# Substitutions in an antibody Fv modelled against FlgN

The binder covered a largely helical surface of the flagellar protein FlgN from Cytophagales. On one side, an aspartate lay beside a short, leucine-rich stretch running from a helix into a loop. On the other, a helix presented glutamine, serine, lysine and tyrosine side chains near a nonpolar patch.

Target sequence: MQPRPLPALQQLQQLHDQLLGLSAYLAADQQVMLRLCREAPAELTRLAGLGLTEGWRRQVRASQELLELACREAAQPQPQWQLVLSALKGALYPWAHLPPPRREPFNPVGPHF

Starting antibody Fv: VH: QVQLQQSGAELVKPGASVKLSCKASGYNFLSSWLQWVKQRPGQGLEWIGEISPLFGIINYNQKFKGKATLTVDTSSSTAYMQLSSLTSEDSAVYYCANNGFILAYWGQGTTLTVSS VL: DVVMTQTPLSLPVSLGDQASISCRSSQSLVNSSGNNLLHWYLQKPGQSPKLLIYKASNRQSGVPDRFSGSGSGTDFTLKISRVEAEDLGVYFCSQTRGQPYTFGGGTKLEIK

Structure prediction before any mutation:
């Protein structure tokens, strides 16, 4: 009945999916980015609470920092929406793909947790 | 207006390395991801990878891991791609482009010829 | 990798004709928000590619309304209602549904 082991990870993957193809210049896409800024922090907090490896915790912290940047910028009177999009992409991308085999080349923000 | 000015044509020998450049102007270089695309005659377009100038995050097409190395110099608003261990298969026009997921702005391309 | 297949490879036309170019993907390009992550580019002779249509049907700023995109899922079409000389070149579709991002093989639009 429970085929997915980490609901927070599944939710972050759904948020990343909604990010794909967004334009910084479309008002509807800006609204999607605002929603992502509201929803993603709780999921990252849940992943941090799992207490997995140190690599996992470092990646959660890195994603949280990028998400905080995106959210602060989105709250400005005239947001730089390209910066918001760029930071959201950096925060969410590592969670979109499961960790590769341990023999894969190092990726500074990659999934090798 | 957004401009991506690429370095000039290169003629190099097999086995060498080359570093191609892409200088950005007309927008905040730090605010968007920059993409690299390869075009060989008759082979169409291939996505090489992308880099975030602000965060230093790089995503490669698996096909180009070990071949291409992406870097940026934020002080000069310039992105670089180094291609190593060159073969004739690397002869192509290489483009830089932005932004994010949709490539609205492209450089003029750099022609690389690898000839013995 | 998502394979993008374009037809025809070459499309000879007379000026004023309607032109239609097909792009098919090996996987659905629809995301969870219902957006089709399929884009069209034109590369005129001697130039770099230029974005025409994004997310299947949205014209980029400055693109004439004779260009239209349609389709969803795996099957997409670019139409030019009245071909003009400046429309000649190679048309590419591309997908950003997943990395690596991939392109169709191109369709050359040329005067017969």
């Amino acid at each position: 009945m429970q085929p997915r082991p980490l609901p927070a990870l599944q939710q972050l993957q759904q948020l990343h999916d909604q990010l794909l193809g967004l334009s910084a210049y479309l008002a509807a896409d800006q609204q999607v980015m605002l929603r992502l800024c509201r929803e993603a922090p709780a999921e990252l907090t849940r992943l941090a609470g799992l207490g997995l490896t140190e690599g996992w915790r470092r990646q959660v912290r890195a994603s949280q920092e990028l998400l905080e940047l995106a959210c602060r910028e989105a709250a400005q009177p005239q947001p730089q929406w390209q910066l918001v999009l760029s930071a959201l992409k950096g925060a969410l991308y590592p969670w979109a793909h499961l960790p590769p085999p341990r023999r894969e080349p190092f990726n500074p923000v990659g999934p090798h947790f | 207006q957004v401009q991506l000015q690429q370095s000039g044509a290169e003629l190099v020998k097999p086995g060498a390395s080359v570093k191609l450049s892409c200088k950005a102007s007309g927008y905040n270089f730090l605010s968007s991801w920059l993409q690299w695309v390869k075009q060989r005659p008759g082979q169409g377009l291939e996505w090489i990878g992308e880099i975030s100038p602000l965060f230093g995050i790089i995503n490669y097409n698996q096909k180009f891991k070990g071949k291409a190395t992406l870097t940026v110099d934020t002080s000069s608003s310039t992105a670089y791609m180094q291609l190593s261990s060159l073969t004739s298969e690397d002869s192509a026009v290489y483009y830089c482009a932005n932004n994010g997921f949709i490539l609205a702005y492209w450089g003029q391309g750099t022609t690389l010829t690898v000839s013995s | 990798d998502v394979v993008m297949t374009q037809t025809p490879l070459s499309l000879p036309v007379s000026l004023g004709d309607q032109a239609s170019i097909s792009c098919r993907s090996s996987q659905s390009l629809v995301n969870s928000s219902g957006n089709n992550l399929l884009h069209w580019y034109l590369q005129k002779p001697g130039q770099s590619p230029k974005l025409l249509i994004y997310k299947a049907s949205n014209r980029q700023s400055g693109v004439p309304d004779r260009f239209s995109g349609s389709g969803s899922g795996t099957d997409f079409t670019l139409k030019i209602s009245r071909v003009e000389a400046e429309d000649l070149g190679v048309y590419f579709c591309s997908q950003t549904r997943g990395q690596p991002y991939t392109f169709g093989g191109g369709t050359k639009l040329e005067i017969k």

All structures and binding effects described here were computed and would need to be confirmed by experiment. Binder residues carry the label VH or VL and are numbered sequentially along each chain, without an antibody numbering scheme. Residues with no chain label belong to FlgN.

## Tryptophan in place of VH Phe55 and threonine in place of VL Gln99

The predicted effect of this pair on affinity was detrimental relative to the starting design. VH Trp55 kept the phenylalanine's contacts with Leu66, Leu69, Ser86 and Ala87 and added a hydrogen bond to the Ser86 backbone. VL Gln99 had packed against Tyr93 and hydrogen-bonded to it, whereas the shorter threonine only grazed His97. VH Asn59 picked up a hydrogen bond to Tyr93, but the gains apparently did not compensate.

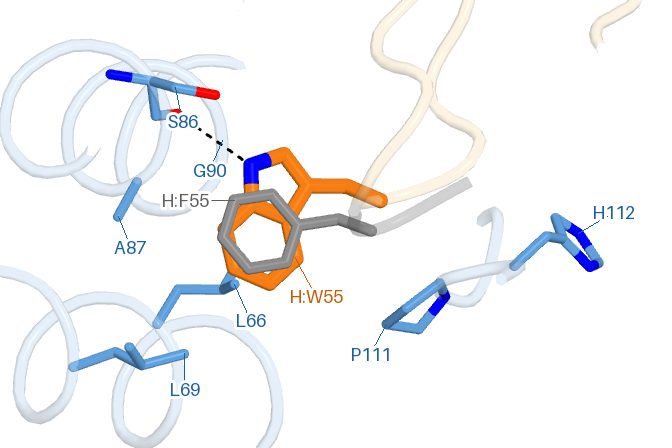
Tryptophan in place of VH Phe55 near Leu66, Leu69, Ser86 and Ala87, with the old side chain gray, the new one orange and target residues blue. In every panel, a dashed line is a polar contact in that particular model; the discussion ignores those that don't recur across predictions.

## Histidine in place of VL Lys55

According to the model, this histidine likely diminished binding. The lysine had formed a salt bridge with Asp29, while the histidine lay against Gly21 and hydrogen-bonded to its backbone. A long, positively charged side chain may have suited this acidic neighborhood better than a shorter, mostly neutral ring.

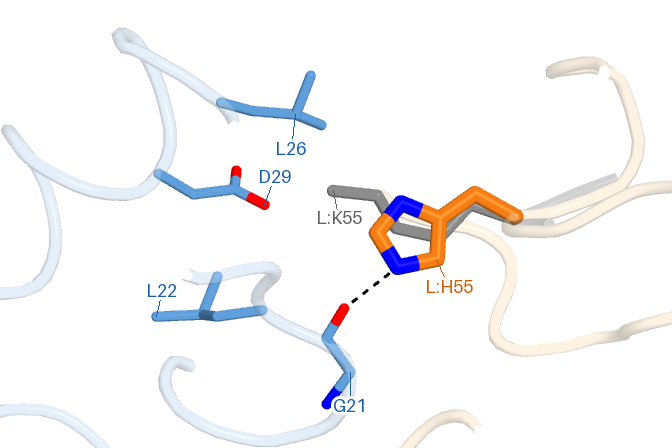
Histidine in place of VL Lys55, with Gly21, Leu22, Leu26 and Asp29.

## Tryptophan in place of VH Phe55, tyrosine in place of VH Ile57, leucine in place of VH Asn99 and threonine in place of VH Phe101

With these four substitutions, predicted binding went down sharply. The original residues had covered the patch around Leu66, as well as Gly90, Gln82, Lys89 and the stretch from Leu19 to Gly21. The mutant could not be placed reliably on the target, so no new contacts were available to explain the loss.

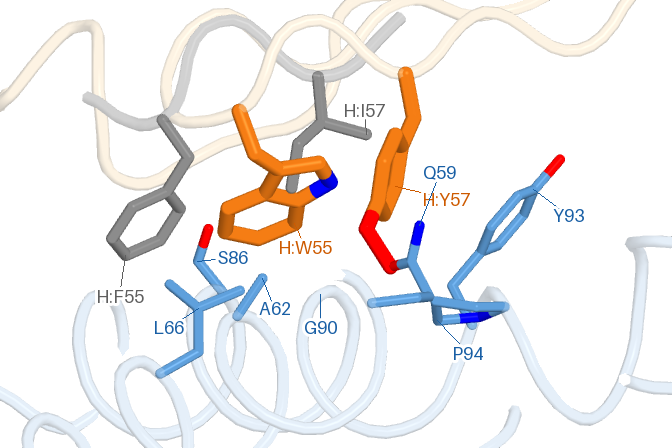
Tryptophan in place of VH Phe55 and tyrosine in place of VH Ile57, with Leu66, Ser86, Gly90 and Tyr93.

## Glutamine in place of VH Ser31, tyrosine in place of VH Trp33, tryptophan in place of VL Leu37 and histidine in place of VL Lys55

When this set was introduced, modelled binding weakened greatly. It replaced side chains that had engaged Gln82, Leu83, Ser86 and Lys89 from VH, and Leu20 and Asp29 from VL. No dependable binding geometry emerged. The histidine had been unfavorable alone, but the contributions of the other three could not be separated.

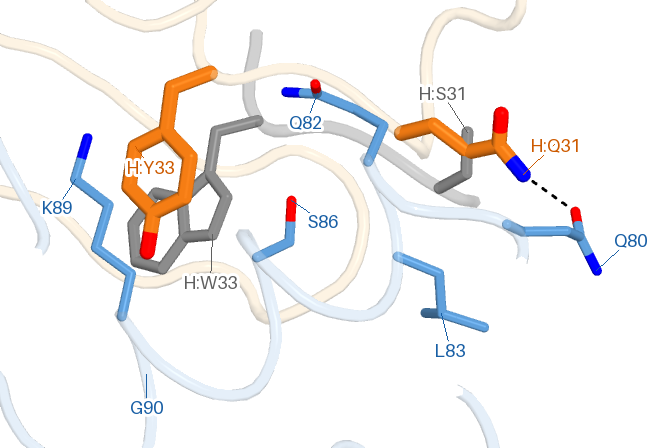
Glutamine in place of VH Ser31 and tyrosine in place of VH Trp33, with Gln82, Leu83, Ser86 and Lys89.

## Valine in place of VH Leu54, leucine in place of VH Ile58, valine in place of VL Ser32 and alanine in place of VL Leu37

The computed effect on affinity was unfavorable. VL Val32 touched Gln14 and kept its backbone hydrogen bond to Asp17, but lacked the hydroxyl that had made a second bond, a plausible cost. VL Ala37 still reached Leu20. VH Val54 lost faint contacts with Leu69 and Leu83, and neither residue at VH position 58 steadily engaged the target.

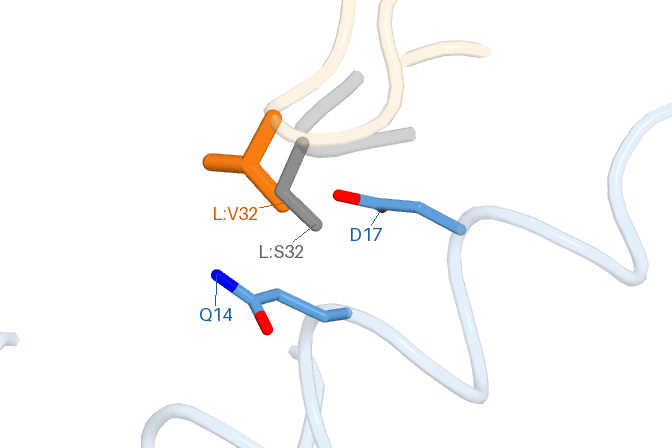
Valine in place of VL Ser32 near Gln14 and Asp17, with the old binder overlaid on the new pose.

## Leucine in place of both VH Ser31 and VL Arg97

The model indicated that the two leucines likely reduced binding. VH Leu31 rested on Gln82 and Leu83, as the serine had. VL Leu97 gave up the arginine's salt bridge to Asp17 and only brushed that residue and Leu20. Removing the carboxylate's charged partner seemed the more likely cause.

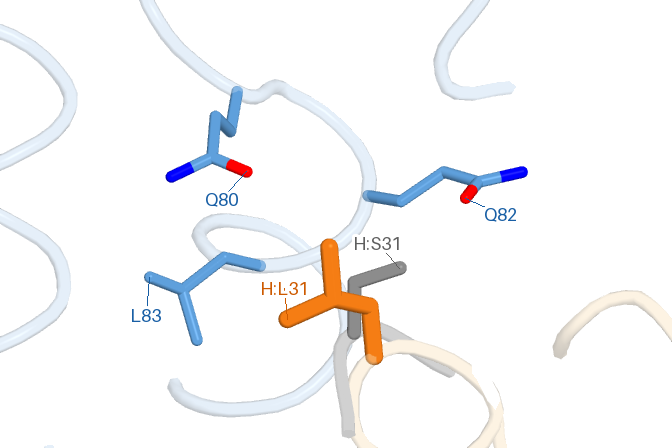
Leucine in place of VH Ser31, with Gln80, Gln82 and Leu83.

## Aspartate in place of VH Ser32 and asparagine in place of VL Ser33

With this pair, predicted binding went up, and the mutant replaced the starting sequence as the best design so far. VL Ser33 had scarcely reached Gln18, whereas the longer asparagine packed against it and hydrogen-bonded to its backbone. VH Asp32 contacted Gln82 as the serine had. Elsewhere, packing was gained at Leu66, Leu85 and Gly90 and lost at Gly21, and VL Lys55 lost its salt bridge. The Gln18 bond may have helped, although neither substitution was tested alone.

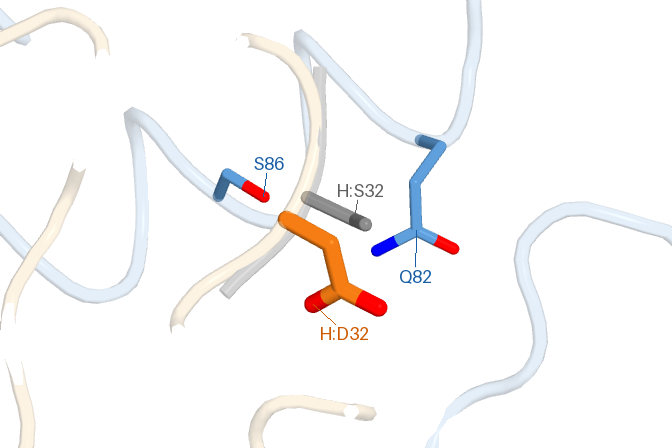
Aspartate in place of VH Ser32, with Gln82 and Ser86.

## Glutamine in place of VL Gly98

When this glutamine was introduced, expected binding stayed about the same, and the mutant was not kept. The glycine had made no stable contact, and the new side chain only skimmed His97, probably too lightly to matter.

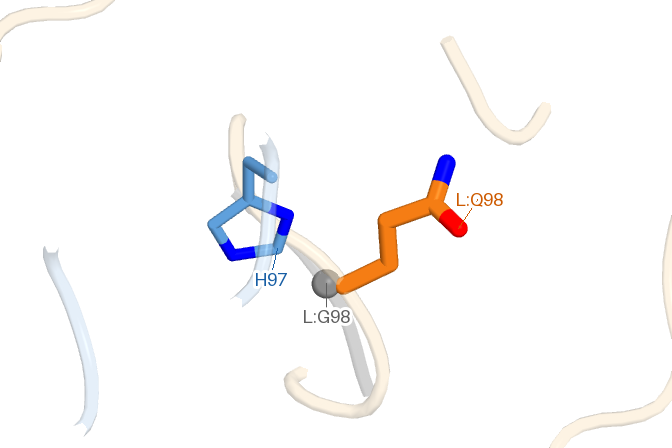
Glutamine in place of VL Gly98, with His97.

## Leucine in place of VL Arg97 and phenylalanine in place of VL Gln99

The predicted effect on affinity was strongly detrimental. The leucine again removed the salt bridge to Asp17. VL Phe99 packed against Tyr93 and His97 but could not reproduce the glutamine's hydrogen bond to Tyr93, and VL Tyr101 lost its bond to Lys89. Nonpolar contact appeared to be a poor replacement for these polar interactions.

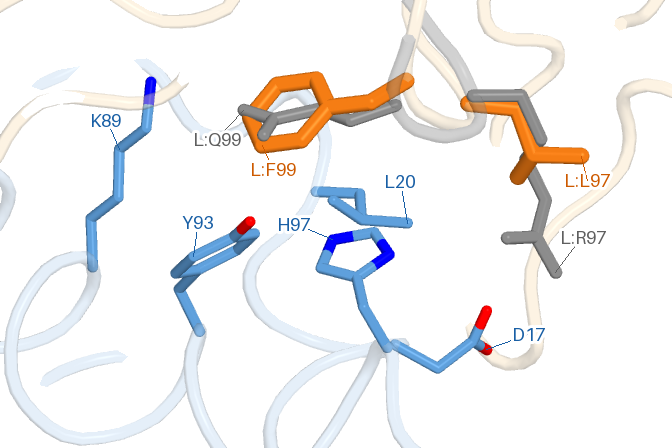
Leucine in place of VL Arg97 and phenylalanine in place of VL Gln99, with Asp17, Leu20, Tyr93 and His97.

## Glutamine in place of VL Asn31 and leucine in place of VL Ser32

By the model's estimate, this pair likely diminished binding. VL Gln31 preserved the hydrogen bonds to the Asp17 and Leu20 backbones. VL Leu32 kept its backbone bond to Asp17 but exchanged the hydroxyl's bond for packing, and VL Asn33 lost its bond to Gln18. As with valine, the result suggested that Asp17 favored a hydrogen-bond donor at VL position 32.

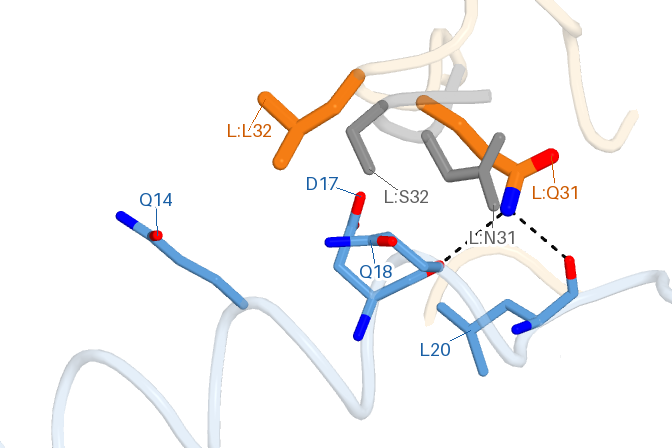
Glutamine in place of VL Asn31 and leucine in place of VL Ser32, with Asp17, Gln18 and Leu20.

## Glycine in place of VH Ser31

With glycine here, computed binding fell steeply. The serine had packed against Gln82 and bonded to Ser86 through its backbone, while glycine made only glancing contact with either. Neighboring VH Asp32 also lost its packing on Gln82. Removing the side chain may have both reduced contact and loosened the loop.

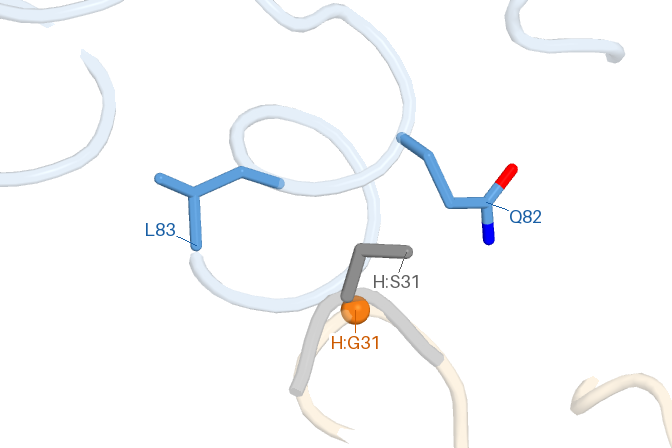
Glycine in place of VH Ser31, with Gln82 and Leu83.

## Tyrosine in place of VH Ser31, glycine in place of VH Asn99, leucine in place of VL Val30 and glutamine in place of VL Gly98

Once these four were introduced, predicted binding improved, and all were carried into the best design so far. VH Tyr31 kept the backbone bond to Ser86 and extended the packing from Gln82 to Gln80 and Leu83. VH position 99 and VL position 30 had no lasting target contact before or after, and VL Gln98, neutral on its own, grazed His97. The broad aromatic ring offered the most direct explanation, though it was not isolated.

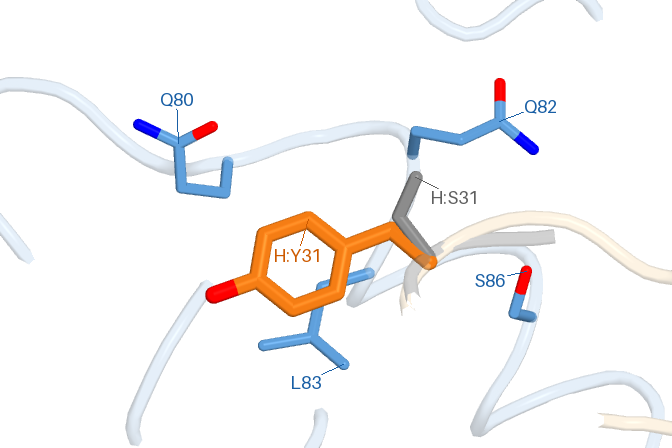
Tyrosine in place of VH Ser31, with Gln80, Gln82, Leu83 and Ser86.

## Valine in place of VH Leu54 and threonine in place of VL Lys55

The modelled effect on affinity was a large loss. In the best design so far, VL Lys55 lay against Gly21 and hydrogen-bonded to its backbone, but threonine hardly reached it. VH Val54 lost a marginal contact with Leu83. Shorter, branched side chains probably lacked the necessary reach, although these modest contact changes did not fully explain the size of the drop.

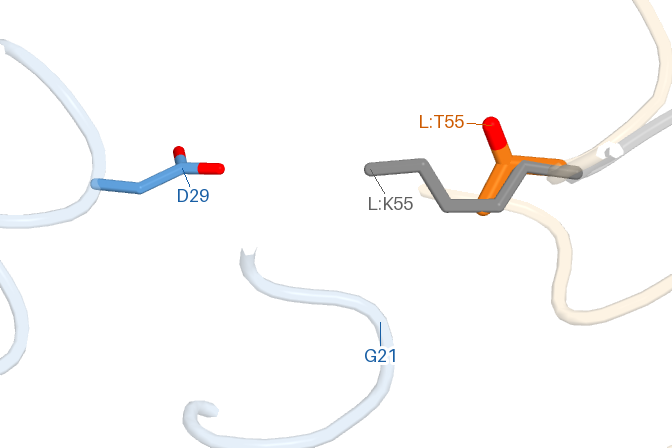
Threonine in place of VL Lys55, with Gly21 and Asp29.

## Lysine in place of VH Leu54 and threonine in place of VL Ser32

According to the model, this pair likely had no effect on binding, and it was not retained. VH Lys54 packed against Leu83, which the leucine had only brushed. VL Thr32 preserved the serine's backbone and side-chain bonds to Asp17, consistent with the hydroxyl being the useful feature.

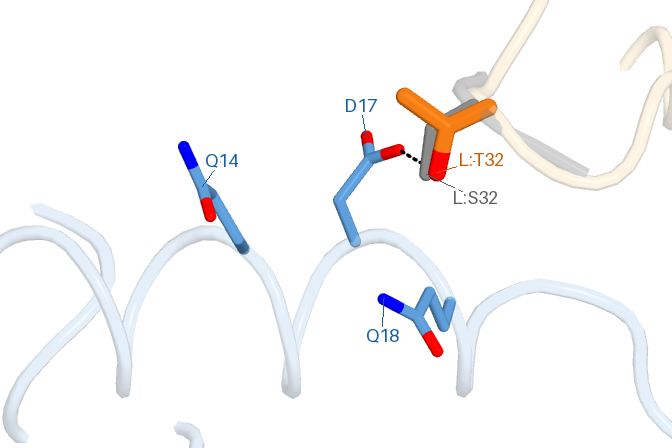
Threonine in place of VL Ser32, with Gln14, Asp17 and Gln18.

## Isoleucine in place of VH Gly100

With this isoleucine, predicted binding rose, and the mutant became the best design so far. The glycine had offered only a backbone hydrogen bond to Lys89. Isoleucine kept that bond and packed against Leu85, Ser86 and Lys89, apparently filling unused space along the helix. VH Trp33 gained a bond to Ser86 as VH Tyr31 lost its own, and VH Phe101 regained contact with Leu85.

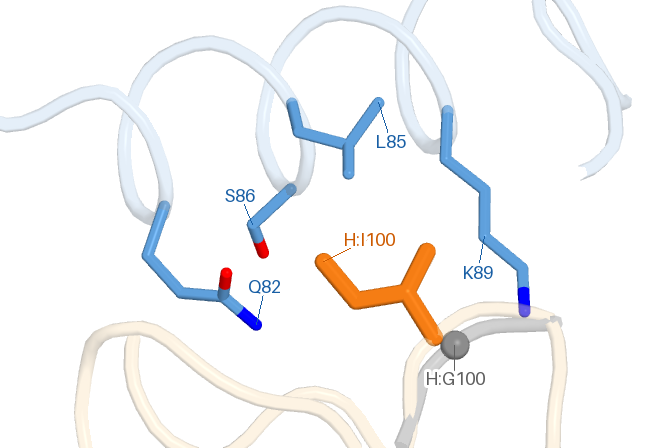
Isoleucine in place of VH Gly100, with Gln82, Leu85, Ser86 and Lys89.

## Asparagine in place of VH Phe101, aspartate in place of VL Asn31, serine in place of VL Asn33 and tryptophan in place of VL Leu37

When these substitutions were made, expected binding weakened severely. VH Phe101 had spanned Leu19, Leu20, Gly21, Leu85 and Lys89. The two VL asparagines had bonded to the target backbone, and VL Leu37 had touched Leu20. The mutant had no trustworthy pose, so the cause remained unresolved, though loss of the central aromatic ring was one candidate.

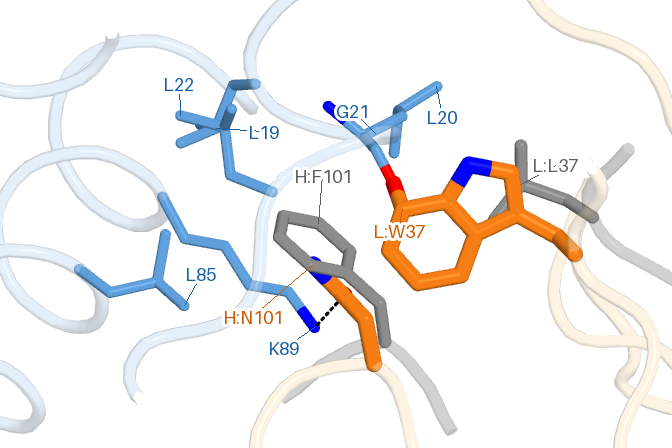
Asparagine in place of VH Phe101 and tryptophan in place of VL Leu37, with Leu19, Leu20, Leu85 and Lys89.

## Valine in place of VH Phe55 and phenylalanine in place of VL Tyr101

The predicted effect on affinity was detrimental. VH Val55 touched Leu66 and Gly90 but no longer covered Leu69, Ser86 or Ala87. VL Phe101 lacked the hydroxyl that had hydrogen-bonded to Lys89. Either loss could have accounted for the result.

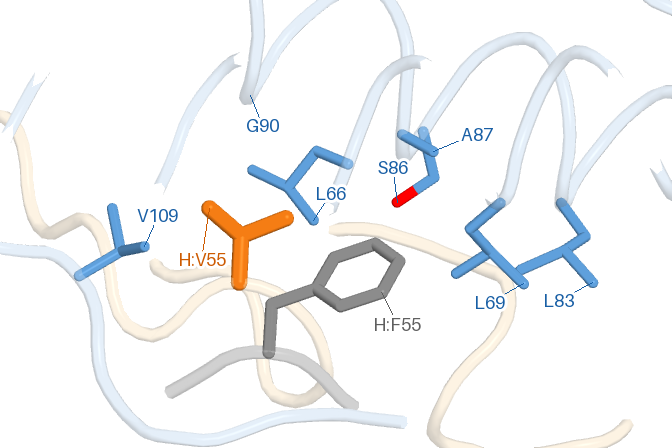
Valine in place of VH Phe55, with Leu66, Leu69, Ser86, Ala87 and Gly90.

## The final design and the preferences of FlgN

The best design overall was the mutant that added VH Ile100. It also carried VH Tyr31, VH Asp32, VH Gly99, VL Leu30, VL Asn33 and VL Gln98. Its interface was modelled with confidence, and its predicted binding was far better than that of the starting design.

Final sequence: VH: QVQLQQSGAELVKPGASVKLSCKASGYNFLYDWLQWVKQRPGQGLEWIGEISPLFGIINYNQKFKGKATLTVDTSSSTAYMQLSSLTSEDSAVYYCANGIFILAYWGQGTTLTVSS VL: DVVMTQTPLSLPVSLGDQASISCRSSQSLLNSNGNNLLHWYLQKPGQSPKLLIYKASNRQSGVPDRFSGSGSGTDFTLKISRVEAEDLGVYFCSQTRQQPYTFGGGTKLEIK

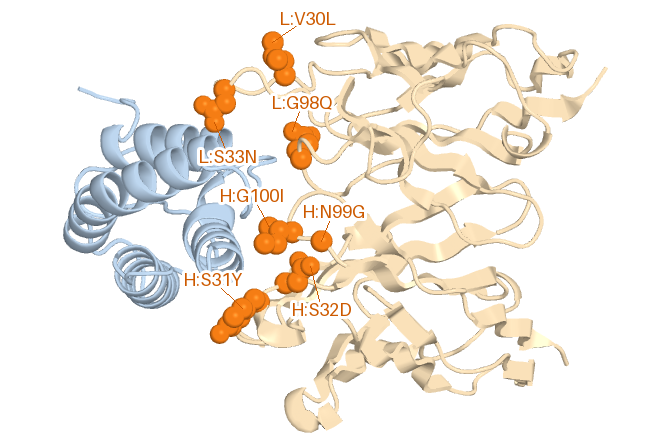
The final complex, with FlgN pale blue, the binder pale orange and the side chains that differ from the start as orange spheres.

The predictions favored large aromatic and aliphatic side chains on the VH side of the interface. VH Tyr31 covered Gln80, Gln82 and Leu83, VH Trp33 and VH Ile100 lay against Ser86 and Lys89, and VH Phe55 occupied the patch at Leu66 and Leu69. VH Phe101 bridged the Leu20 region and Leu85.

Around this core, the favored contacts were polar. Asp17 was paired with VL Arg97 and a small hydroxyl side chain at VL position 32, and asparagines at VL positions 31, 33 and 35 bonded to the nearby target backbone. Lys89 was met by VH Glu50 and VL Tyr101, Tyr93 by VL Gln99, and Gly21 by the long side chain of VL Lys55.

Single substitutions argued against glycine at VH position 31 and histidine at VL position 55. Less certainly, because the changes came in groups, the predictions also disfavored shrinking VH Phe55 or VH Phe101, placing tryptophan at VL position 37, and replacing the polar partners of Asp17, Lys89 or Tyr93 with nonpolar residues.